An aspartate at the very end of the target sequence stands out in this site, offering both a charged side chain and backbone atoms for hydrogen bonding. The target is a cupin domain-containing protein from Candidatus Shapirobacteria, and the binder is a nanobody.

Target sequence: MKLLHLAQIPAEGVAHQPEIKKQVLIKNGEIPQLTGFSQAVFKPGQACEEHRHPTMYEVYFLLEGEATLFISGREVKAAKNDCVVIEPGEPHRAVNNSRQDFIWIYFGVATD

Starting nanobody: EVQLVESGGGLVQAGGSLRLSCVASGIDIKNSHFAWYRQPPGNERDWVATIGRKKAPFADSVKGRFTVSRDNAKNTLYLQMNSLEPEDTATYYCWDEFNEIWGQGTLVTVSS

Predicted starting complex, target first:
């Protein structure tokens, strides 16, 4: 059994976008098939680069604010209590086009 | 702590071959999936190939010409590029998919 307190998890920068802060609750390798479990905060105007995961599902759950995602060329808006699933191989990126922070939790599940 | 360092880039004639290396430190490559991306001059970064534990999918533009492999003893990933075309000119990046870590890149120039 593990109990983790988000307030005690140090924030760290996201690769190539270190101004975007995340808190990693569960690291890759701790739970089989789970590639991580994190919370991240995007300030207005912050964006992550497009990428894809041919061998992983990725799941995002919005806690606050509104995220704009571009998934396989389609614009998708997600707000508080929305859940977005990225299928393996789908190109995706995200941006905060709003005037408020958005906050989400996210995790990946390896296909193999 | 986790670092990916690409090498092996250079100038090569069309029709030639080149092998890129990505040396990982701070992780054991058996515990993650990796990818090769490339950024042509003046363009965005494009997915090239993924190195999963059981699967190694490729972008259509490189299928049959490129292969990937890993050497666990050297903690190194490889991209073997054959039948190179001028359109393959780009900076090539190694990406740790599960830990979300980019390498610094190595330039490949294919001359006609």
């Amino acid at each position: 059994m593990k109990l983790l307190h988000l307030a005690q998890i140090p924030a760290e920068g996201v690769a190539h976008q270190p101004e975007i802060k995340k808190q990693v609750l569960i690291k890759n390798g701790e739970i089989p098939q789970l590639t991580g479990f994190s919370q991240a905060v995007f300030k207005p105007g912050q964006a992550c680069e497009e990428h894809r995961h041919p061998t992983m599902y990725e799941v995002y759950f919005l806690l606050e604010g509104e995220a704009t995602l571009f998934i396989s060329g389609r614009e998708v808006k997600a707000a508080k209590n929305d859940c977005v699933v990225i299928e393996p191989g789908e190109p995706h990126r995200a941006v905060n086009n709003s005037r408020q922070d958005f906050i989400w939790i996210y995790f990946g599940v390896a296909t193999d | 702590e986790v670092q990916l360092v690409e090498s092996g880039g250079g100038l090569v004639q069309a029709g030639g071959s080149l092998r890129l290396s990505c040396v990982a430190s701070g992780i054991d490559i058996k515990n993650s999936h990796f990818a090769w991306y490339r950024q042509p001059p003046g363009n965005e970064r494009d997915w090239v190939a993924t190195i999963g534990r059981k699967k190694a999918p490729f972008a259509d533009s490189v299928k049959g010409r490129f292969t990937v492999s890993r050497d666990n003893a050297k903690n190194t990933l490889y991209l073997q590029m054959n039948s190179l075309e001028p359109e393959d000119t780009a900076t090539y990046y190694c990406w740790d998919e599960f830990n979300e870590i980019w390498g610094q890149g190595t330039l490949v120039t294919v001359s006609s």

All structures and effects on binding described here are computed, not measured. Numbering runs sequentially along each chain and follows no antibody scheme. At the start, the nanobody's CDR1 and CDR2 meet at that aspartate, target Asp112, while CDR3 lies against target Asn28, Thr35, His53, Thr55, Met56 and Ala110. Each step begins from the best design so far and is compared with it.

The first step, S32Q, replaces a CDR1 serine that only grazes target Asn28. One would expect this variant to bind far more weakly than the starting design. No reliable complex emerges, so contacts cannot explain the loss, though the longer glutamine may not fit within the loop.

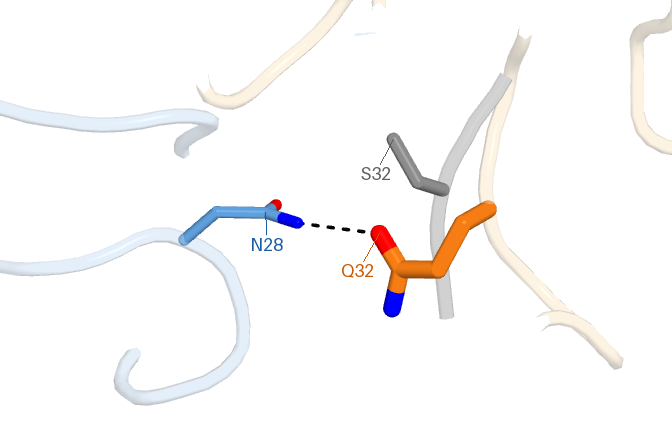
S32Q beside target Asn28, with the old side chain in gray, the new one in orange and the target in blue. These views use one predicted model apiece and draw its polar contacts as dashes; the description keeps to bonds found in a majority of the models.

E100D shortens a CDR3 glutamate that forms a salt bridge with target Lys22 but also lies near the like charge of target Glu58. Introducing it is predicted to increase affinity, and it is carried forward. The nanobody shifts, and its Asp100 hydrogen-bonds to target His16 through backbone and side chain. Binder Trp95 takes over from framework Trp47 against target Pro54. The shorter acid may gain more from these contacts, and from escaping repulsion, than it loses with the salt bridge.

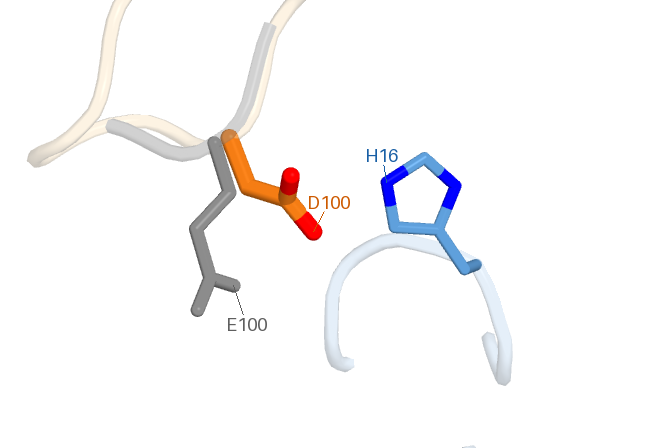
E100D beside target His16, with the old binder laid onto the new pose.

D28K reverses the charge of a CDR1 aspartate that has no lasting contact with the target. By prediction, it makes little difference to binding, and it is not kept. The lysine finds no partner either, which suggests that charge here matters little to the interface.

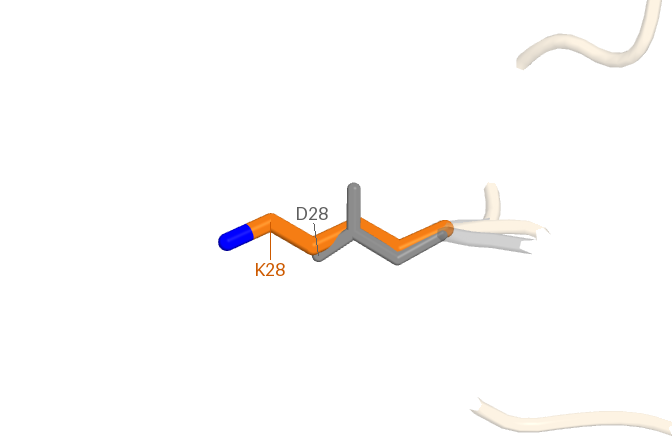
D28K, with no target residue close enough to be drawn.

H33W/G52V replaces the CDR1 histidine that rests against and hydrogen-bonds to target Thr55 and Asp112, along with a CDR2 glycine that skims the same aspartate. This binder is expected to bind much less avidly than the best design so far. It cannot be placed on the target with confidence. Added bulk may crowd this polar spot, but neither replacement can be singled out.

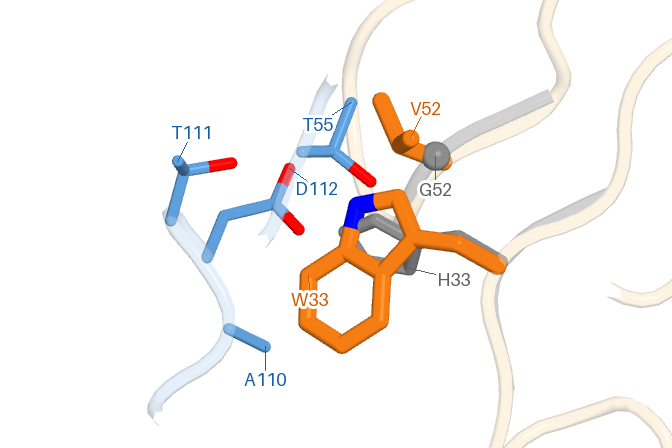
H33W/G52V laid onto the earlier design's pose, with target Thr55, Ala110, Thr111 and Asp112.

I27V/D100A trims a CDR1 isoleucine that brushes target Asn28 and removes the CDR3 carboxylate bonded to target His16. All told, the variant is predicted to bind more weakly. Binder Val27 has no stable contact, and binder Ala100 only skims target Ala15, His16 and His53. Loss of the hydrogen bonds is a plausible cause, although the valine may contribute.

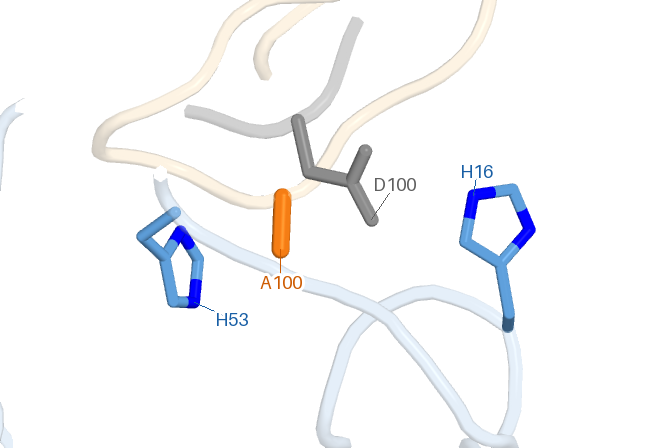
D100A with target His16 and His53.

F98P/N99L alters adjacent CDR3 residues: a phenylalanine lying on target Thr35, Met56 and Ala110, and an asparagine in marginal contact with target Asn28. One would expect far weaker binding from this variant. In a shifted pose, the proline reaches target Asn28, Thr35 and Met56 but not Ala110, and the leucine makes a backbone hydrogen bond with target Lys22. Proline may distort the loop, though its effect is not isolated.

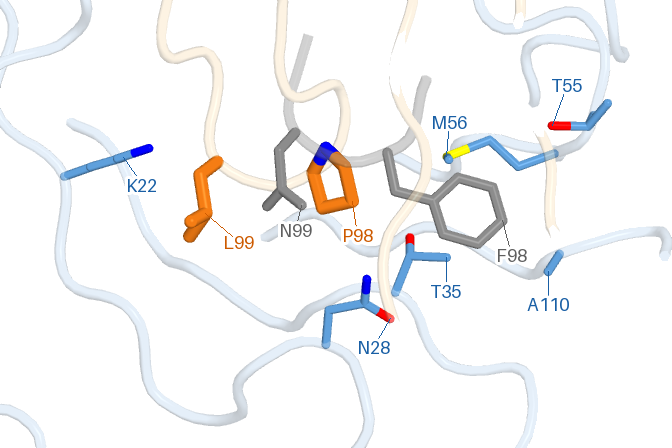
F98P/N99L with target Lys22, Asn28, Thr35, Met56 and Ala110.

H33Q/E97I changes the histidine bridging target Thr55 and Asp112, and a CDR3 glutamate that lies along target His53, Pro54 and Thr55, hydrogen-bonding to the first and last. Introducing the pair greatly decreases predicted affinity. The glutamine preserves the histidine's hydrogen bonds, whereas the isoleucine merely leans on target His53. An aliphatic side chain cannot satisfy the backbone and hydroxyl of target Thr55, which may account for part of the combined loss.

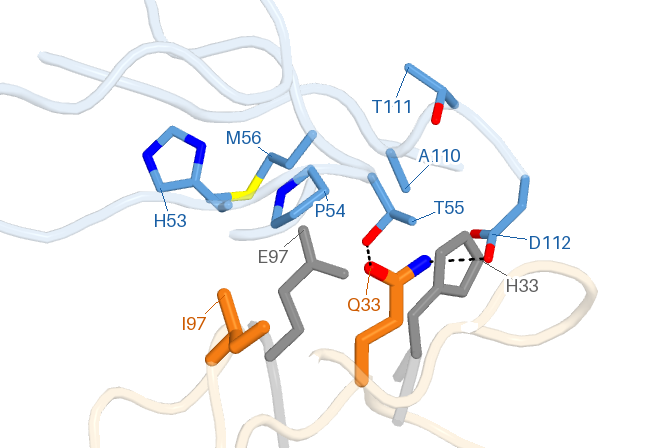
H33Q/E97I with target His53, Pro54, Thr55 and Asp112.

N31L/F98I replaces a CDR1 asparagine, which touches target Gly29 and makes a backbone hydrogen bond with target Asn28, and the phenylalanine covering target Thr35, Met56 and Ala110. In the model, this binder should bind less avidly than the best design so far. The leucine keeps the backbone bond, but the isoleucine reaches only target Asn28 and Thr35. As the nanobody moves, its His33 lets go of target Asp112. Both the reduced packing and the lost polar contact could matter.

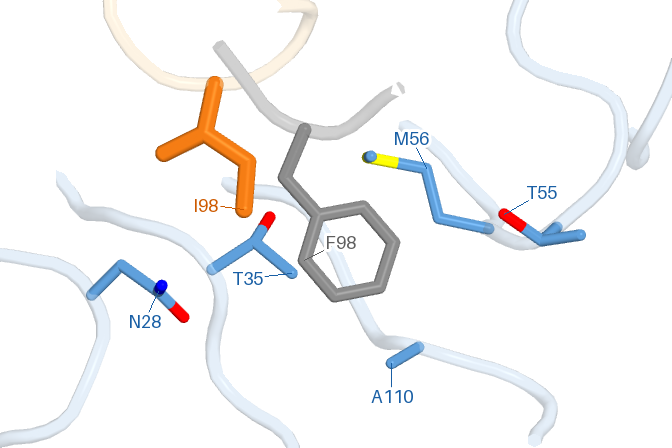
F98I with target Asn28, Thr35, Met56 and Ala110.

F98Y/N99M adds a hydroxyl to that same ring and replaces the CDR3 asparagine grazing target Asn28. All told, the computed binding is weaker. The tyrosine retains the ring's packing and hydrogen-bonds to target Asp112, while the methionine just reaches target Ala15. Binder His33 and Arg53, however, lose hydrogen bonds to that aspartate, so the new bond may come at the expense of existing ones.

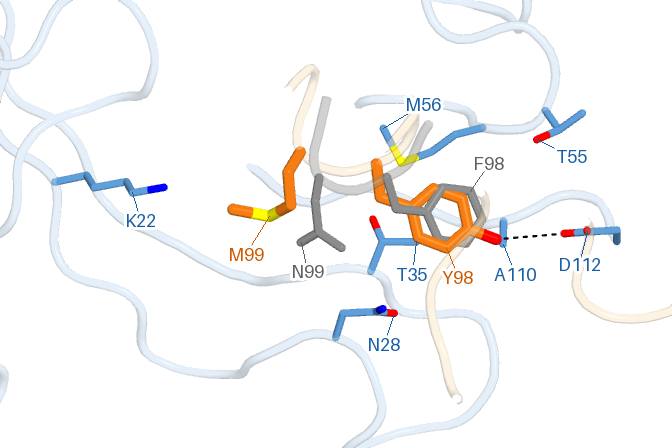
F98Y/N99M with target Thr35, Met56, Ala110 and Asp112.

N31D/D100R puts an acid in place of the asparagine contacting target Asn28 and Gly29, and a base in place of the aspartate bonded to target His16. One would expect the variant to bind much more weakly. The pose changes, and the arginine pairs with target Glu58 and rests on target Tyr106, while binder Asp31 scarcely meets target Asn28. The salt bridge apparently cannot repay the contacts lost at target His16, Asn28 and Asp112.

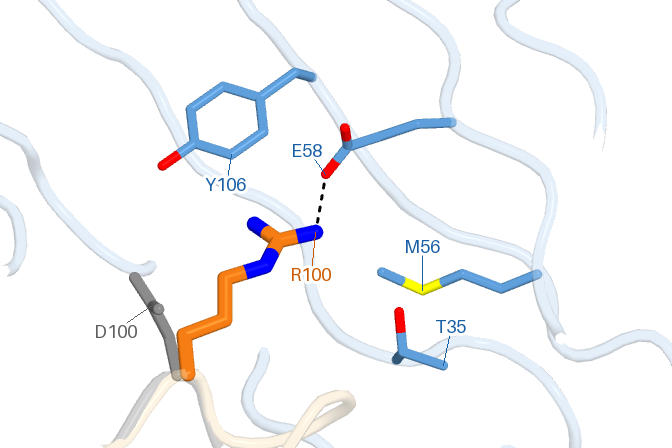
D100R with target Thr35, Met56, Glu58 and Tyr106, the old binder laid onto the new pose.

N99T changes only the CDR3 asparagine at the edge of target Asn28. Introducing it leaves predicted affinity about the same, and it is not kept. The threonine makes no persistent contact, so there seems to be little at stake here.

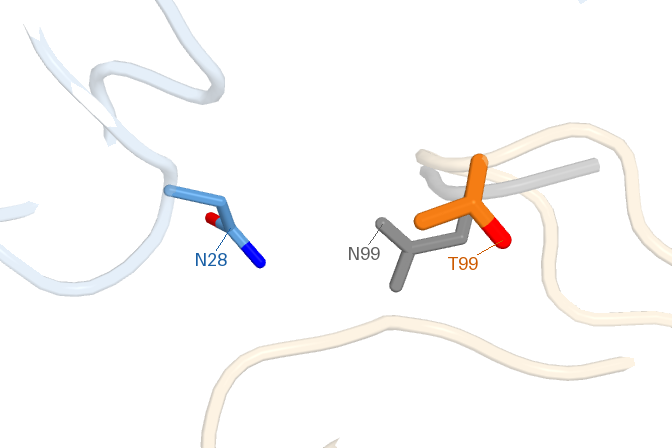
N99T beside target Asn28.

F98N substitutes a small amide for the ring on target Thr35, Met56 and Ala110. As modelled, it probably makes no real difference to binding, and the phenylalanine stays. The asparagine lies against target Asn28 in a new pose, where binder Ser32 hydrogen-bonds to that residue, binder His33 covers target Met56, and framework Tyr37 bonds to the backbone of target Arg52. These contacts may compensate for the missing ring.

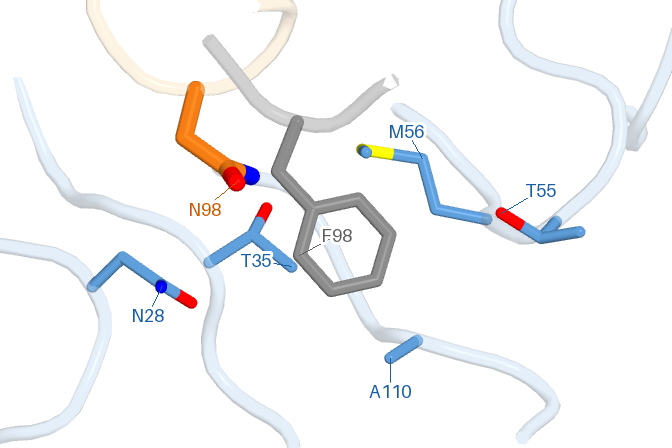
F98N with target Asn28, Thr35, Met56 and Ala110.

I27V/F98H shortens the isoleucine near target Asn28 and exchanges the phenylalanine on target Thr35, Met56 and Ala110 for a polar ring. This binder is expected to bind far less avidly than the best design so far. The valine has no regular partner, and the histidine contacts only target Asn28 and Thr35. The nanobody shifts again, and its Trp95 leaves target Pro54. This rearrangement seems not to make up for the lost packing, although each replacement's share is unknown.

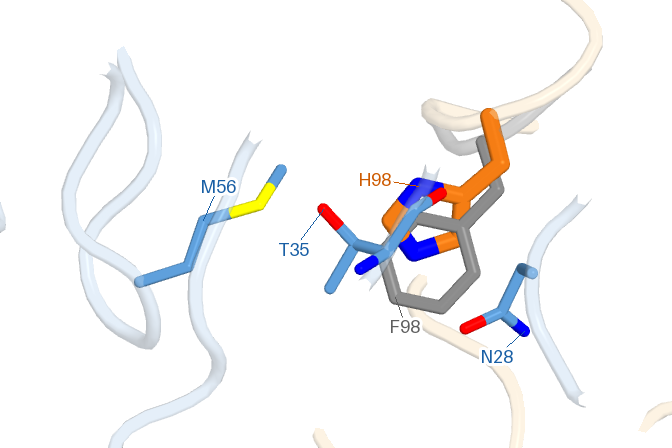
F98H with target Asn28, Thr35 and Met56, the old binder laid onto the new pose.

G52T/P57K changes two CDR2 residues, the glycine skimming target Asp112 and a proline that now has no stable target contact. All told, the variant is predicted to bind more strongly, and both replacements are carried forward with E100D. The threonine fits against target Thr55 and hydrogen-bonds to target Asp112, while the lysine finds no partner. A methyl and a hydroxyl plausibly suit this spot, but the two replacements are not tested separately.

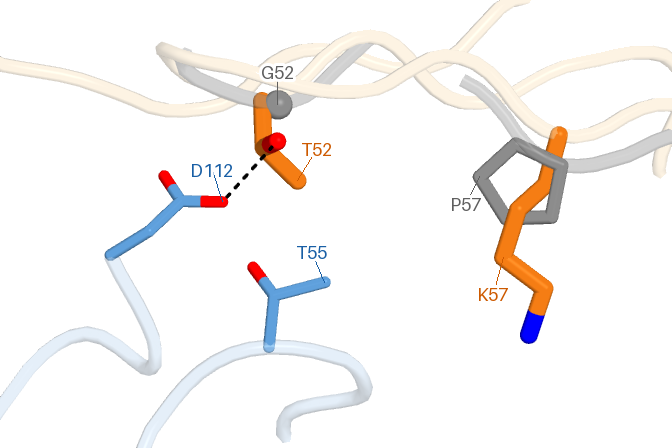
G52T/P57K with target Thr55 and Asp112.

N99T is tried on this new background, where the asparagine has no lasting target contact. One would expect the variant to bind about as tightly as the best design so far, and it is not kept. The threonine brushes target His16, and binder Glu97 and Asp100 gain backbone hydrogen bonds with target His53 and His16, respectively, apparently to little effect.

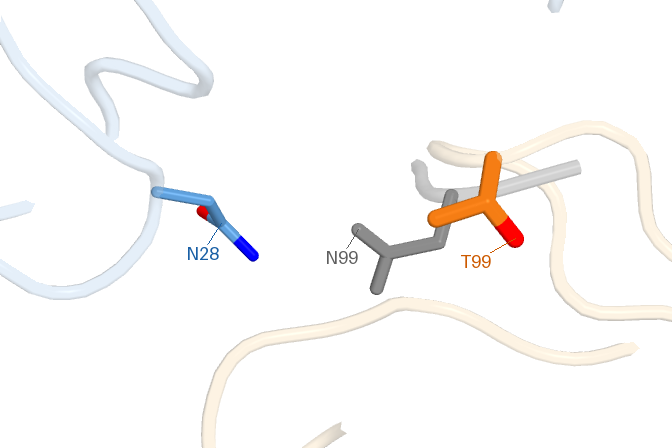
N99T near target Asn28.

T52S/F98L removes the methyl from the threonine contacting target Thr55 and Asp112, and puts leucine in place of the ring on target Thr35, Met56 and Ala110. Introducing both sharply decreases predicted affinity. The serine still bonds to target Asp112 but loses target Thr55, and the leucine falls short of target Ala110. With the hydrogen bond intact, poorer packing at either or both positions is the likely cause.

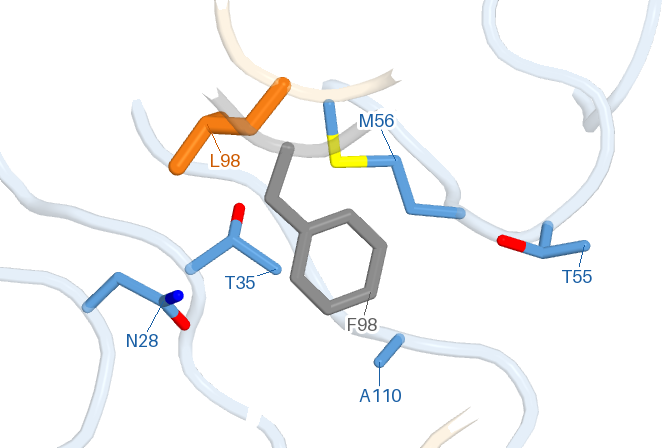
F98L with target Thr35, Thr55, Met56 and Ala110.

F98D places a carboxylate where the ring meets target Thr35, Met56 and Ala110. The prediction is that it severely impairs binding. No dependable pose is found, so the reason is uncertain. Since neutral asparagine is tolerated on the earlier background, the trouble may be a negative charge on a largely nonpolar patch close to target Asp112.

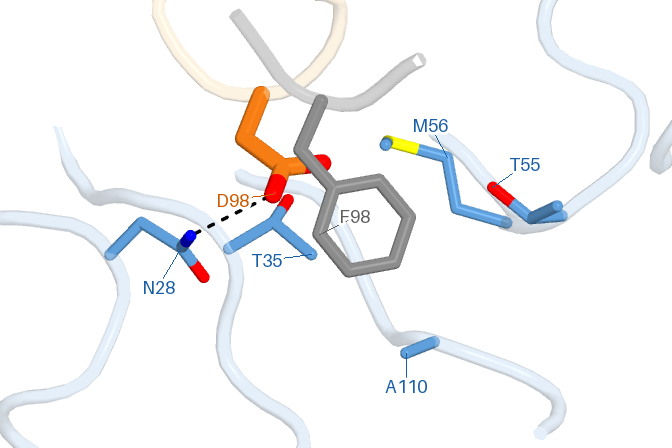
F98D with target Asn28, Thr35, Met56 and Ala110.

N99D puts the same charge one residue along, replacing the asparagine that lacks a steady target partner. By computation, this binder should bind about as avidly as the best design so far, and it is not kept. The aspartate also stays free of the target, which may be why the charge is tolerated.

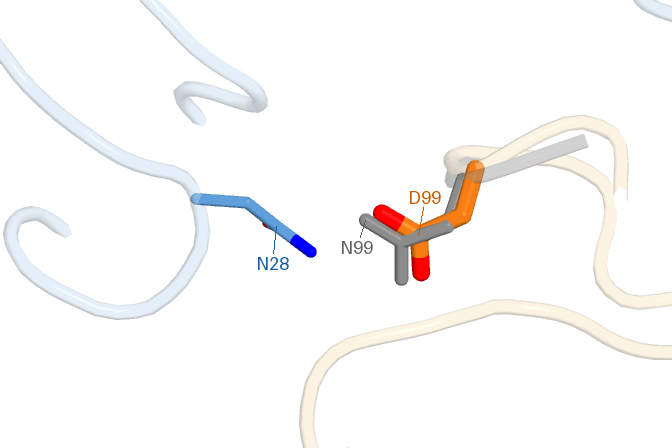
N99D beside target Asn28.

The best design overall carries G52T/P57K/E100D. It is predicted to bind far more strongly than the starting nanobody, with moderate confidence in the modelled interface.

Final nanobody: EVQLVESGGGLVQAGGSLRLSCVASGIDIKNSHFAWYRQPPGNERDWVATITRKKAKFADSVKGRFTVSRDNAKNTLYLQMNSLEPEDTATYYCWDEFNDIWGQGTLVTVSS

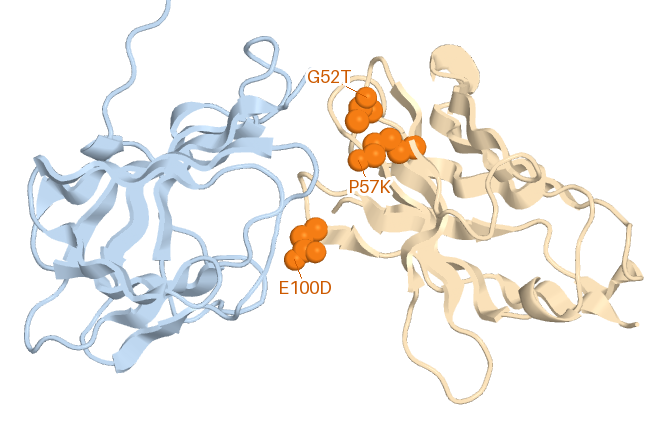
The final complex, with the target in pale blue, the binder in pale orange and the side chains that differ from the start as orange spheres.

The predictions favor a binder that combines hydrogen bonds with close packing around target Thr55 and Asp112. Binder His33 and a small, hydroxyl-bearing Thr52 each engage both residues, binder Arg53 and Lys54 flank the aspartate, and binder Glu97 supplies hydrogen-bond acceptors for the target threonine. Binder Asn31 contacts target Asn28 and Gly29, and binder Trp95 covers target Pro54. At binder position 98, phenylalanine suits the patch of target Thr35, Met56 and Ala110; of the alternatives, mostly tried alongside other changes, only asparagine matches it, in a different pose. The short aspartate is favored at binder position 100, although its bonds to target His16 are not a steady feature of the final complex.

Binder positions 28 and 99 tolerate the single replacements tried without gain. The predictions argue against glutamine at binder position 32 and aspartate at 98 and, on the weaker evidence of paired replacements, against added hydrophobic bulk at 33 and 52, an aliphatic residue at 97, and alanine or arginine at 100. They also disfavor a new hydrogen bond or salt bridge that comes at the cost of existing contacts with target Asp112.